Engineer: The target is a DUF4154 domain-containing protein, with this sequence: MFIYNFSRLVEWPVAYKSGPFIIGVLGGSSVADELEVYAMGKKVGTQEIQIKRFKTLQEIAVCHILFVPFARTKQMTEIQTTMQGKNTLLITEKNGALNEGSAINFVILADKIKFELQTENITKYGLKYSSKLQEMANAGS

The starting minibinder is: GEDFSNLRPLSMRQFENLREATDVLGHDAEEDPSPKNVAAFEKVRRKFKAYRKKGIGKPYFAQLV

Analyst: All the structures and binding effects discussed here are computed predictions, not measurements.

Engineer: The first round pairs Arg19Ala with Glu20Pro. Do they strengthen the binder's hold on the target?

Analyst: No, predicted binding gets far weaker. In the starting design, Arg19 on the binder's first helix forms a salt bridge with target Glu93, hydrogen-bonds to Ser29 and rests against Val31, while binder Glu20 lies against target Phe70. The variant has no reliably modelled placement. Alanine cannot replace arginine's reach or charge, and proline tends to break helices, so either swap could be responsible. The starting design remains the parent, the one that new swaps build on.

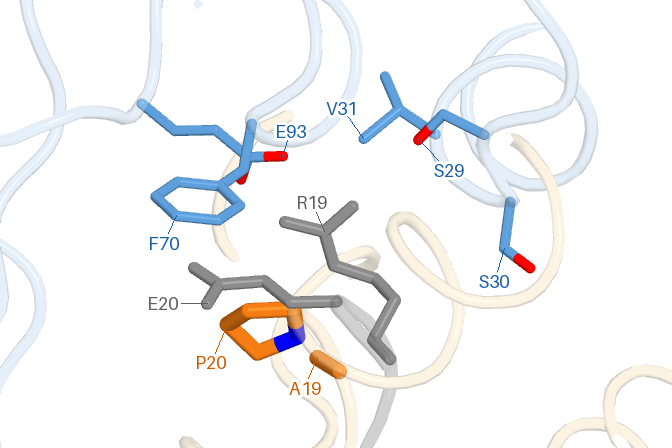
Arg19Ala and Glu20Pro near target Ser29, Val31, Phe70 and Glu93, with old side chains gray, new ones orange and target residues blue. Throughout, dashed lines are the polar contacts of just the one model drawn; the text follows the consensus of the predictions, so the two can differ.

Engineer: Choose one label for Met12His: beneficial, detrimental or neutral.

Analyst: Detrimental, by prediction. Binder Met12, on the first helix, nestles against target Ile108, Asp111 and Ile113. Histidine keeps the Asp111 contact, including a backbone hydrogen bond, but loses both isoleucines. A polar ring probably suits that greasy patch less well, although contacts elsewhere shift too.

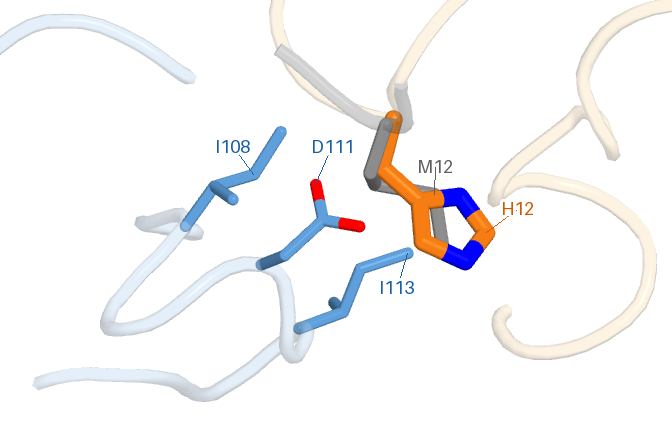
Met12His beside target Ile108, Asp111 and Ile113.

Engineer: Relative to the parent, would Phe61Lys with Leu64Trp be expected to raise or lower binding?

Analyst: Lower it, most likely. Both sit on the binder's third helix. Phe61 covers target Val31 and Glu34, whereas lysine only grazes Glu34 despite its opposite charge. Tryptophan keeps leucine's contacts with target Val31 and Phe106 and adds packing against Ile3, Leu35 and Phe67, but binder Val65 loses its backbone hydrogen bond to target Tyr4. The extra packing apparently cannot offset the losses, though the two swaps' effects cannot be separated.

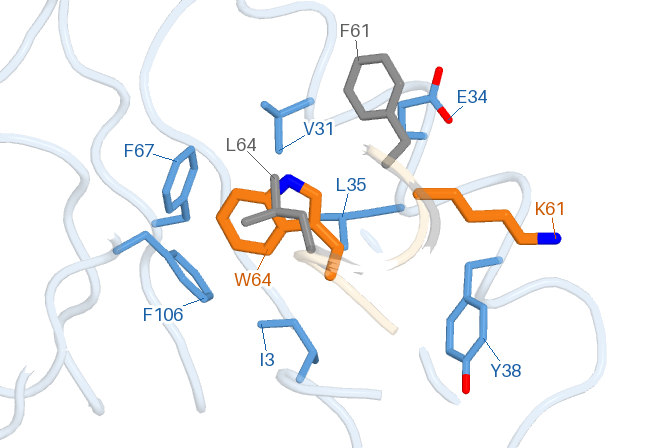
Phe61Lys and Leu64Trp among target Ile3, Val31, Glu34, Leu35, Phe67 and Phe106.

Engineer: Claim: the Arg52Tyr variant is a better binder than the parent. Agree or disagree?

Analyst: Disagree; it is predicted to bind worse. Arg52, on the binder's second helix, makes a salt bridge with target Glu34. Tyrosine still touches that glutamate and hydrogen-bonds to it, which suggests that the positive charge is what it fails to replace.

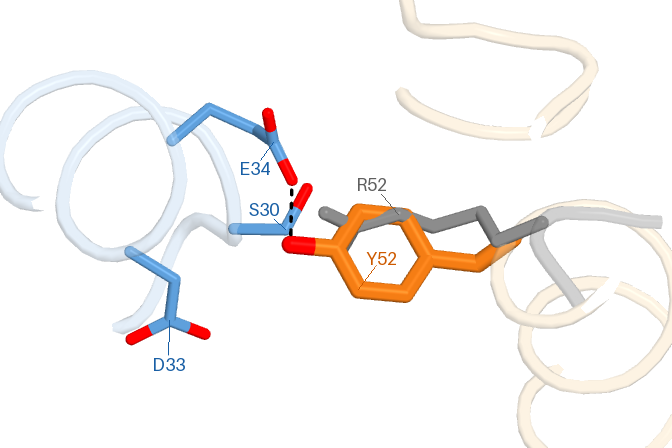
Arg52Tyr near target Ser30, Asp33 and Glu34.

Engineer: Does Met12Gln strengthen the binder's hold?

Analyst: No, modelled binding gets weaker. Glutamine meets the same target residues as methionine, Ile108, Asp111 and Ile113, so the local contacts alone don't explain it. Placing a polar amide against two isoleucines may be the cost. Among other shifts, binder Leu64 leaves target Val31, and binder Val65 loses its backbone bond to target Tyr4.

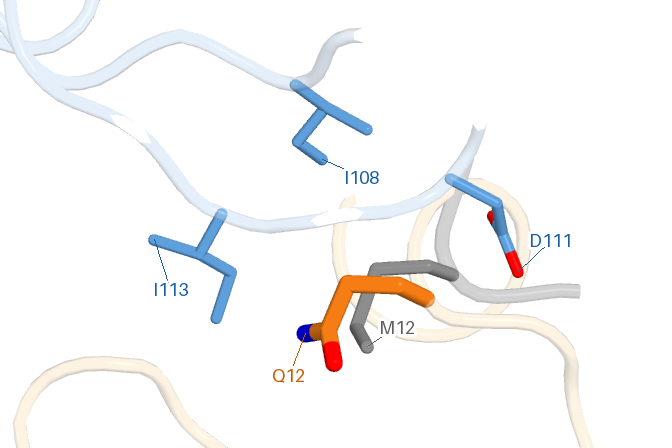
Met12Gln beside target Ile108, Asp111 and Ile113.

Engineer: Which label fits Asp23Leu together with Gln63His: beneficial, detrimental or neutral?

Analyst: Detrimental, and the predicted loss is large. Asp23, on the binder's first helix, hydrogen-bonds to target Ser29, and Gln63, on the third, pairs its backbone with target Phe2. The variant's position is too uncertain for new contacts to be described. Leucine's side chain cannot make that bond to serine, a plausible cause, but histidine may contribute.

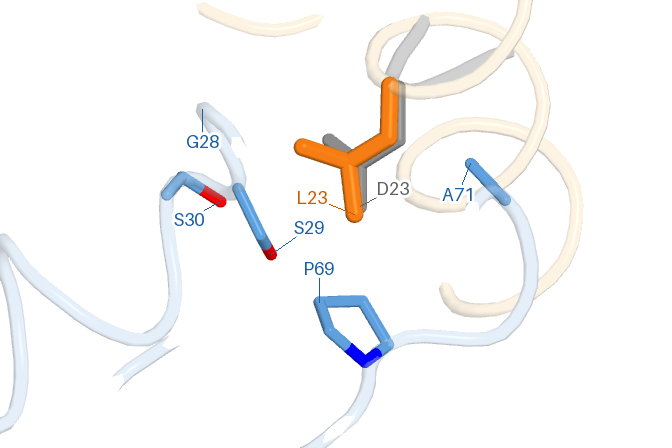
Asp23Leu, with the variant laid onto the earlier design's pose, near target Gly28, Ser29 and Ser30.

Engineer: Would Asp23Glu be expected to raise or lower binding relative to the parent?

Analyst: Raise it, most likely, and this variant becomes the parent. Glutamate keeps the hydrogen bond to target Ser29 and adds one to the backbone of Ser30. Its negative charge still lies near target Glu93, so the gain probably comes from the reach of one extra carbon. Binder Phe61 also picks up target Ser30, and binder Val65 gains a backbone bond to target Ile3, while binder Arg19 gives up its bond to Ser29.

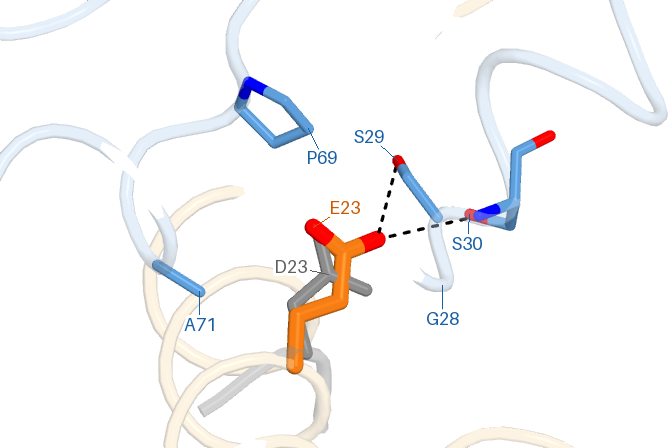
Asp23Glu near target Gly28, Ser29, Ser30, Pro69 and Ala71.

Engineer: Claim: adding Glu16Arg and Glu20Gln makes a better binder than the parent. Agree or disagree?

Analyst: Agree, it is predicted to bind better, and both swaps join Asp23Glu in the new parent. The two glutamates on the binder's first helix sit close to target Glu93, negative against negative. Arg16 keeps the contact with target Ile108, while Gln20 stays against target Phe70 and now touches and hydrogen-bonds to Glu93. Relief of repulsion is a reasonable explanation, but neither swap can take the credit alone.

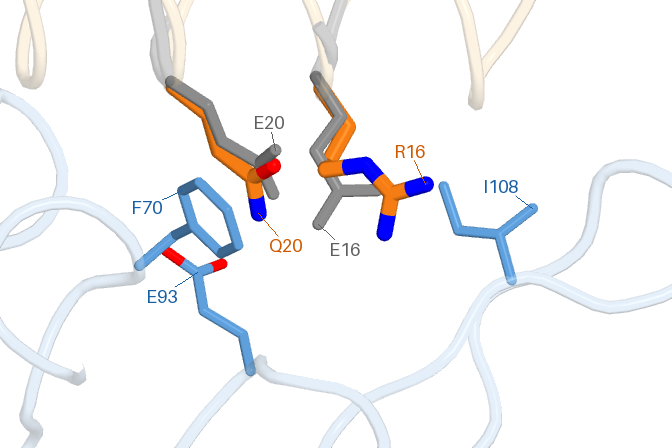
Glu16Arg and Glu20Gln near target Phe70, Glu93 and Ile108.

Engineer: Does Met12Phe tighten the hold on the target?

Analyst: No, predicted binding stays roughly where it is, and the parent keeps methionine. In this parent, binder Met12 contacts only target Asp111. Phenylalanine preserves that contact and the backbone bond, and also reaches target Ile113. Alongside the histidine and glutamine results, this suggests that hydrophobic character matters more here than exact shape.

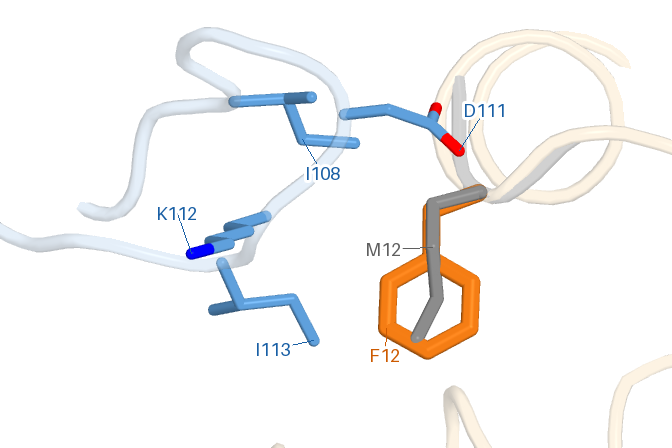
Met12Phe beside target Ile108, Asp111, Lys112 and Ile113.

Engineer: Choose a label for Gln20Met: beneficial, detrimental or neutral.

Analyst: Neutral, as computed, so Gln20 stays. Methionine lies against target Phe70 and Glu93 as glutamine does, but without the hydrogen bond to Glu93. That bond therefore looks dispensable, or else nonpolar packing makes up for it. An uncharged side chain of about this length may be enough.

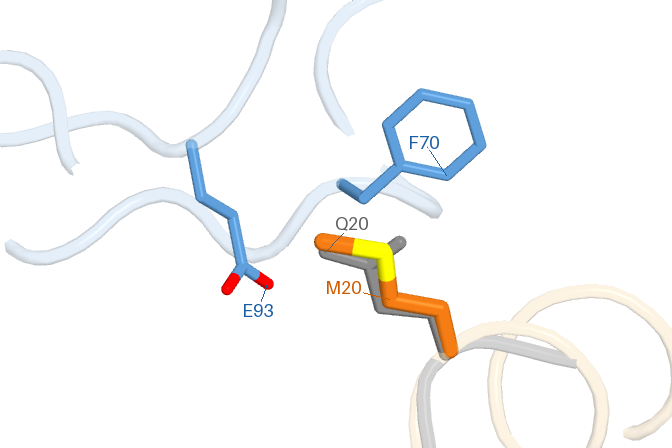
Gln20Met beside target Phe70 and Glu93.

Engineer: Relative to the parent, should Arg13Lys with Arg19Tyr raise or lower binding?

Analyst: Lower it, the prediction says. On the binder's first helix, Arg13 hydrogen-bonds to the backbone of target Ile108; lysine still touches that residue but loses the bond. Binder Tyr19 keeps target Val31 and adds Ser30, but trades arginine's salt bridge with Glu93 for a hydrogen bond. Binder Gln20 also loses its hold on Glu93. This round alone cannot divide the cost between the swaps.

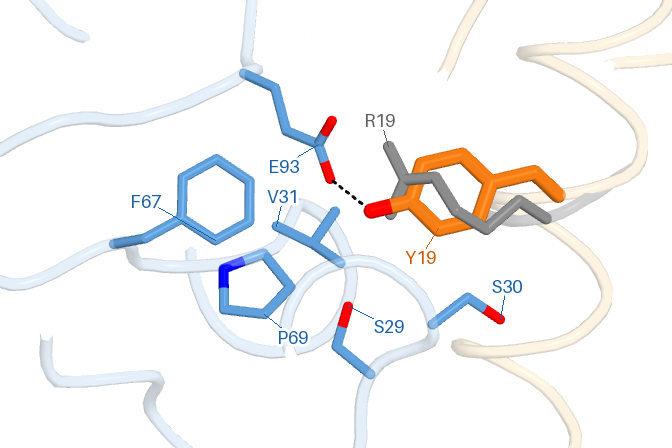
Arg19Tyr near target Ser30, Val31, Phe67 and Glu93.

Engineer: Claim: the variant with Ala62Val and Leu64Glu binds better than the parent. Agree or disagree?

Analyst: Disagree; it is predicted to bind far worse. Binder Leu64 sits among target Val31, Phe106 and Ile113 and pairs its backbone with Ile3. Glutamate loses all of that and merely brushes target Met1. Binder Val62 touches target Met1 and Tyr38 but lacks alanine's backbone bond to Met1, and binder Val65 loses its bond to Ile3. A charge is probably unwelcome in that hydrophobic site, though the valine may share the blame.

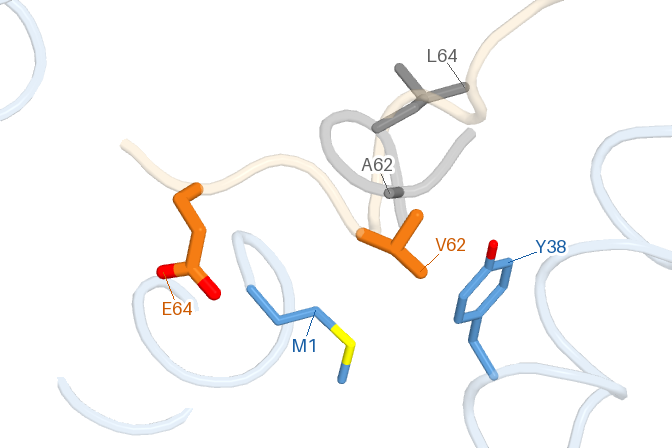
Ala62Val and Leu64Glu, with the old binder laid onto the new pose, near target Met1 and Tyr38.

Engineer: Does Gln63Trp strengthen the binder's grip?

Analyst: No, computed binding is about the same, and the parent stands. Binder Gln63 makes backbone hydrogen bonds with target Met1 and Phe2. Tryptophan keeps them and lays its ring against target Phe2 and Ile113, but binder Leu64 loses Ile113. One contact may simply be replacing another.

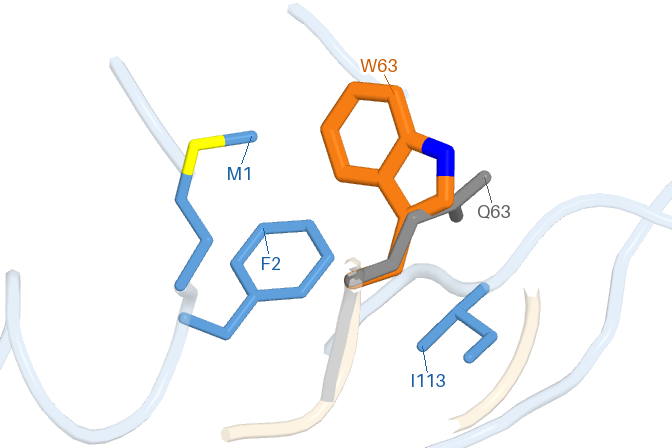
Gln63Trp beside target Met1, Phe2 and Ile113.

Engineer: How would you label Arg19Tyr on its own: beneficial, detrimental or neutral?

Analyst: Detrimental in the prediction, even with binder Arg13 intact. Tyrosine keeps target Val31 and hydrogen-bonds to Glu93, but the salt bridge is gone. Again binder Gln20 parts from Glu93, and binder Phe48 from target Ser30. New hydrogen bonds, from binder Arg16 to target Phe106's backbone and from binder Tyr60 to Glu93, do not compensate. The likely lesson is that Glu93 prefers a positive partner here.

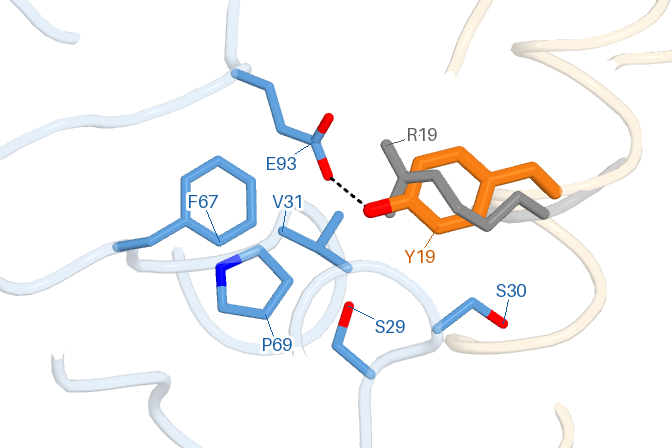
Arg19Tyr among target Ser29, Ser30, Val31, Pro69 and Glu93.

Engineer: Would Phe48Trp be expected to raise or lower binding?

Analyst: Neither; it would likely leave binding unchanged, so it is not kept. Phe48, on the binder's second helix, rests against target Ser30, which the larger tryptophan hardly contacts. A small polar serine presumably offers little for a bigger ring to gain.

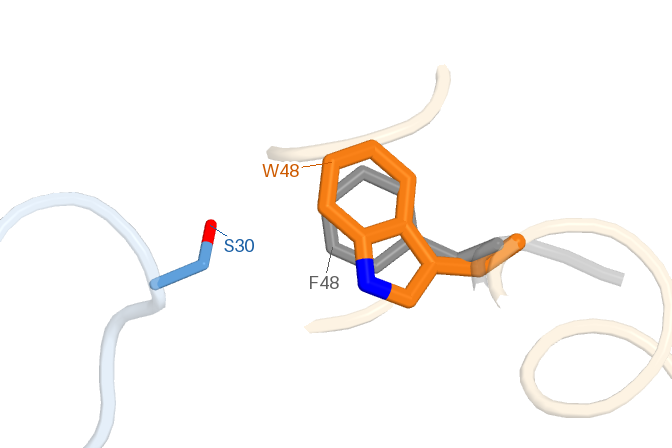
Phe48Trp beside target Ser30.

Engineer: Claim: the Gln63Ser variant is a better binder than the parent. Agree or disagree?

Analyst: Disagree; predicted binding is about equal, and glutamine stays. Serine preserves the backbone bonds to target Met1 and Phe2. Since small serine and bulky tryptophan both match glutamine, this binder position seems to work mainly through its backbone.

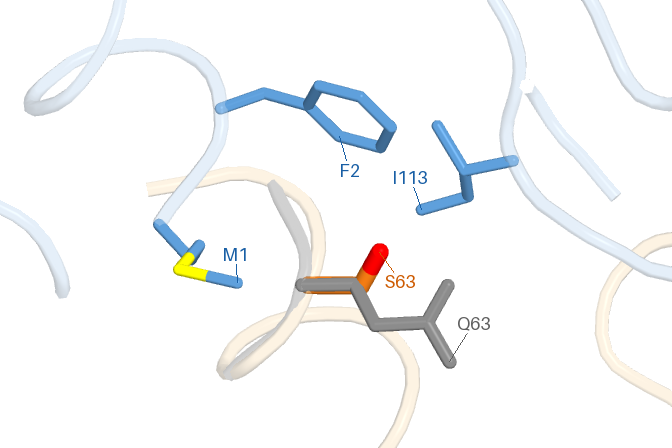
Gln63Ser beside target Met1, Phe2 and Ile113.

Engineer: Which design comes out best overall?

Analyst: The one carrying Glu16Arg, Glu20Gln and Asp23Glu. It is predicted to bind far better than the starting design, with a confidently modelled interface. Its sequence is: GEDFSNLRPLSMRQFRNLRQATEVLGHDAEEDPSPKNVAAFEKVRRKFKAYRKKGIGKPYFAQLV

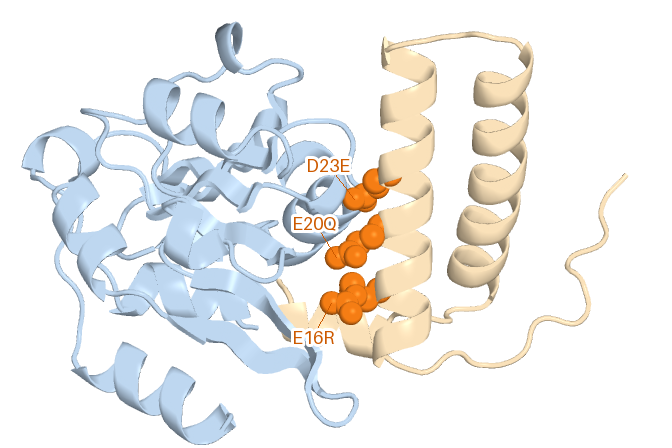
The whole final complex, with the target pale blue, the binder pale orange and the side chains changed by Glu16Arg, Glu20Gln and Asp23Glu as orange spheres.

Engineer: What does this target want from a binder?

Analyst: The predictions favor complementing its acidic residues. That means binder Arg19 facing target Glu93 and binder Arg52 facing target Glu34; tyrosine falls short at both, despite hydrogen bonding. They also favor binder Arg16 together with an uncharged glutamine or methionine at position 20. An acid still suits binder position 23, where glutamate reaches both target Ser29 and the Ser30 backbone.

Elsewhere they favor a hydrophobic methionine or phenylalanine at binder position 12, and backbone pairing between binder residues 62 to 65 and the target's first four residues. Keeping binder Phe61, Leu64 and Arg13 looks prudent, though that evidence comes only from paired swaps. Binder position 63 tolerates very different sizes, and 48 accepts either phenylalanine or tryptophan.

They argue against polar residues at binder position 12, acids at both 16 and 20, and losing either salt bridge. With less certainty about the individual swaps, they also disfavor proline within the first helix, leucine at 23, and a charge at 61 or 64.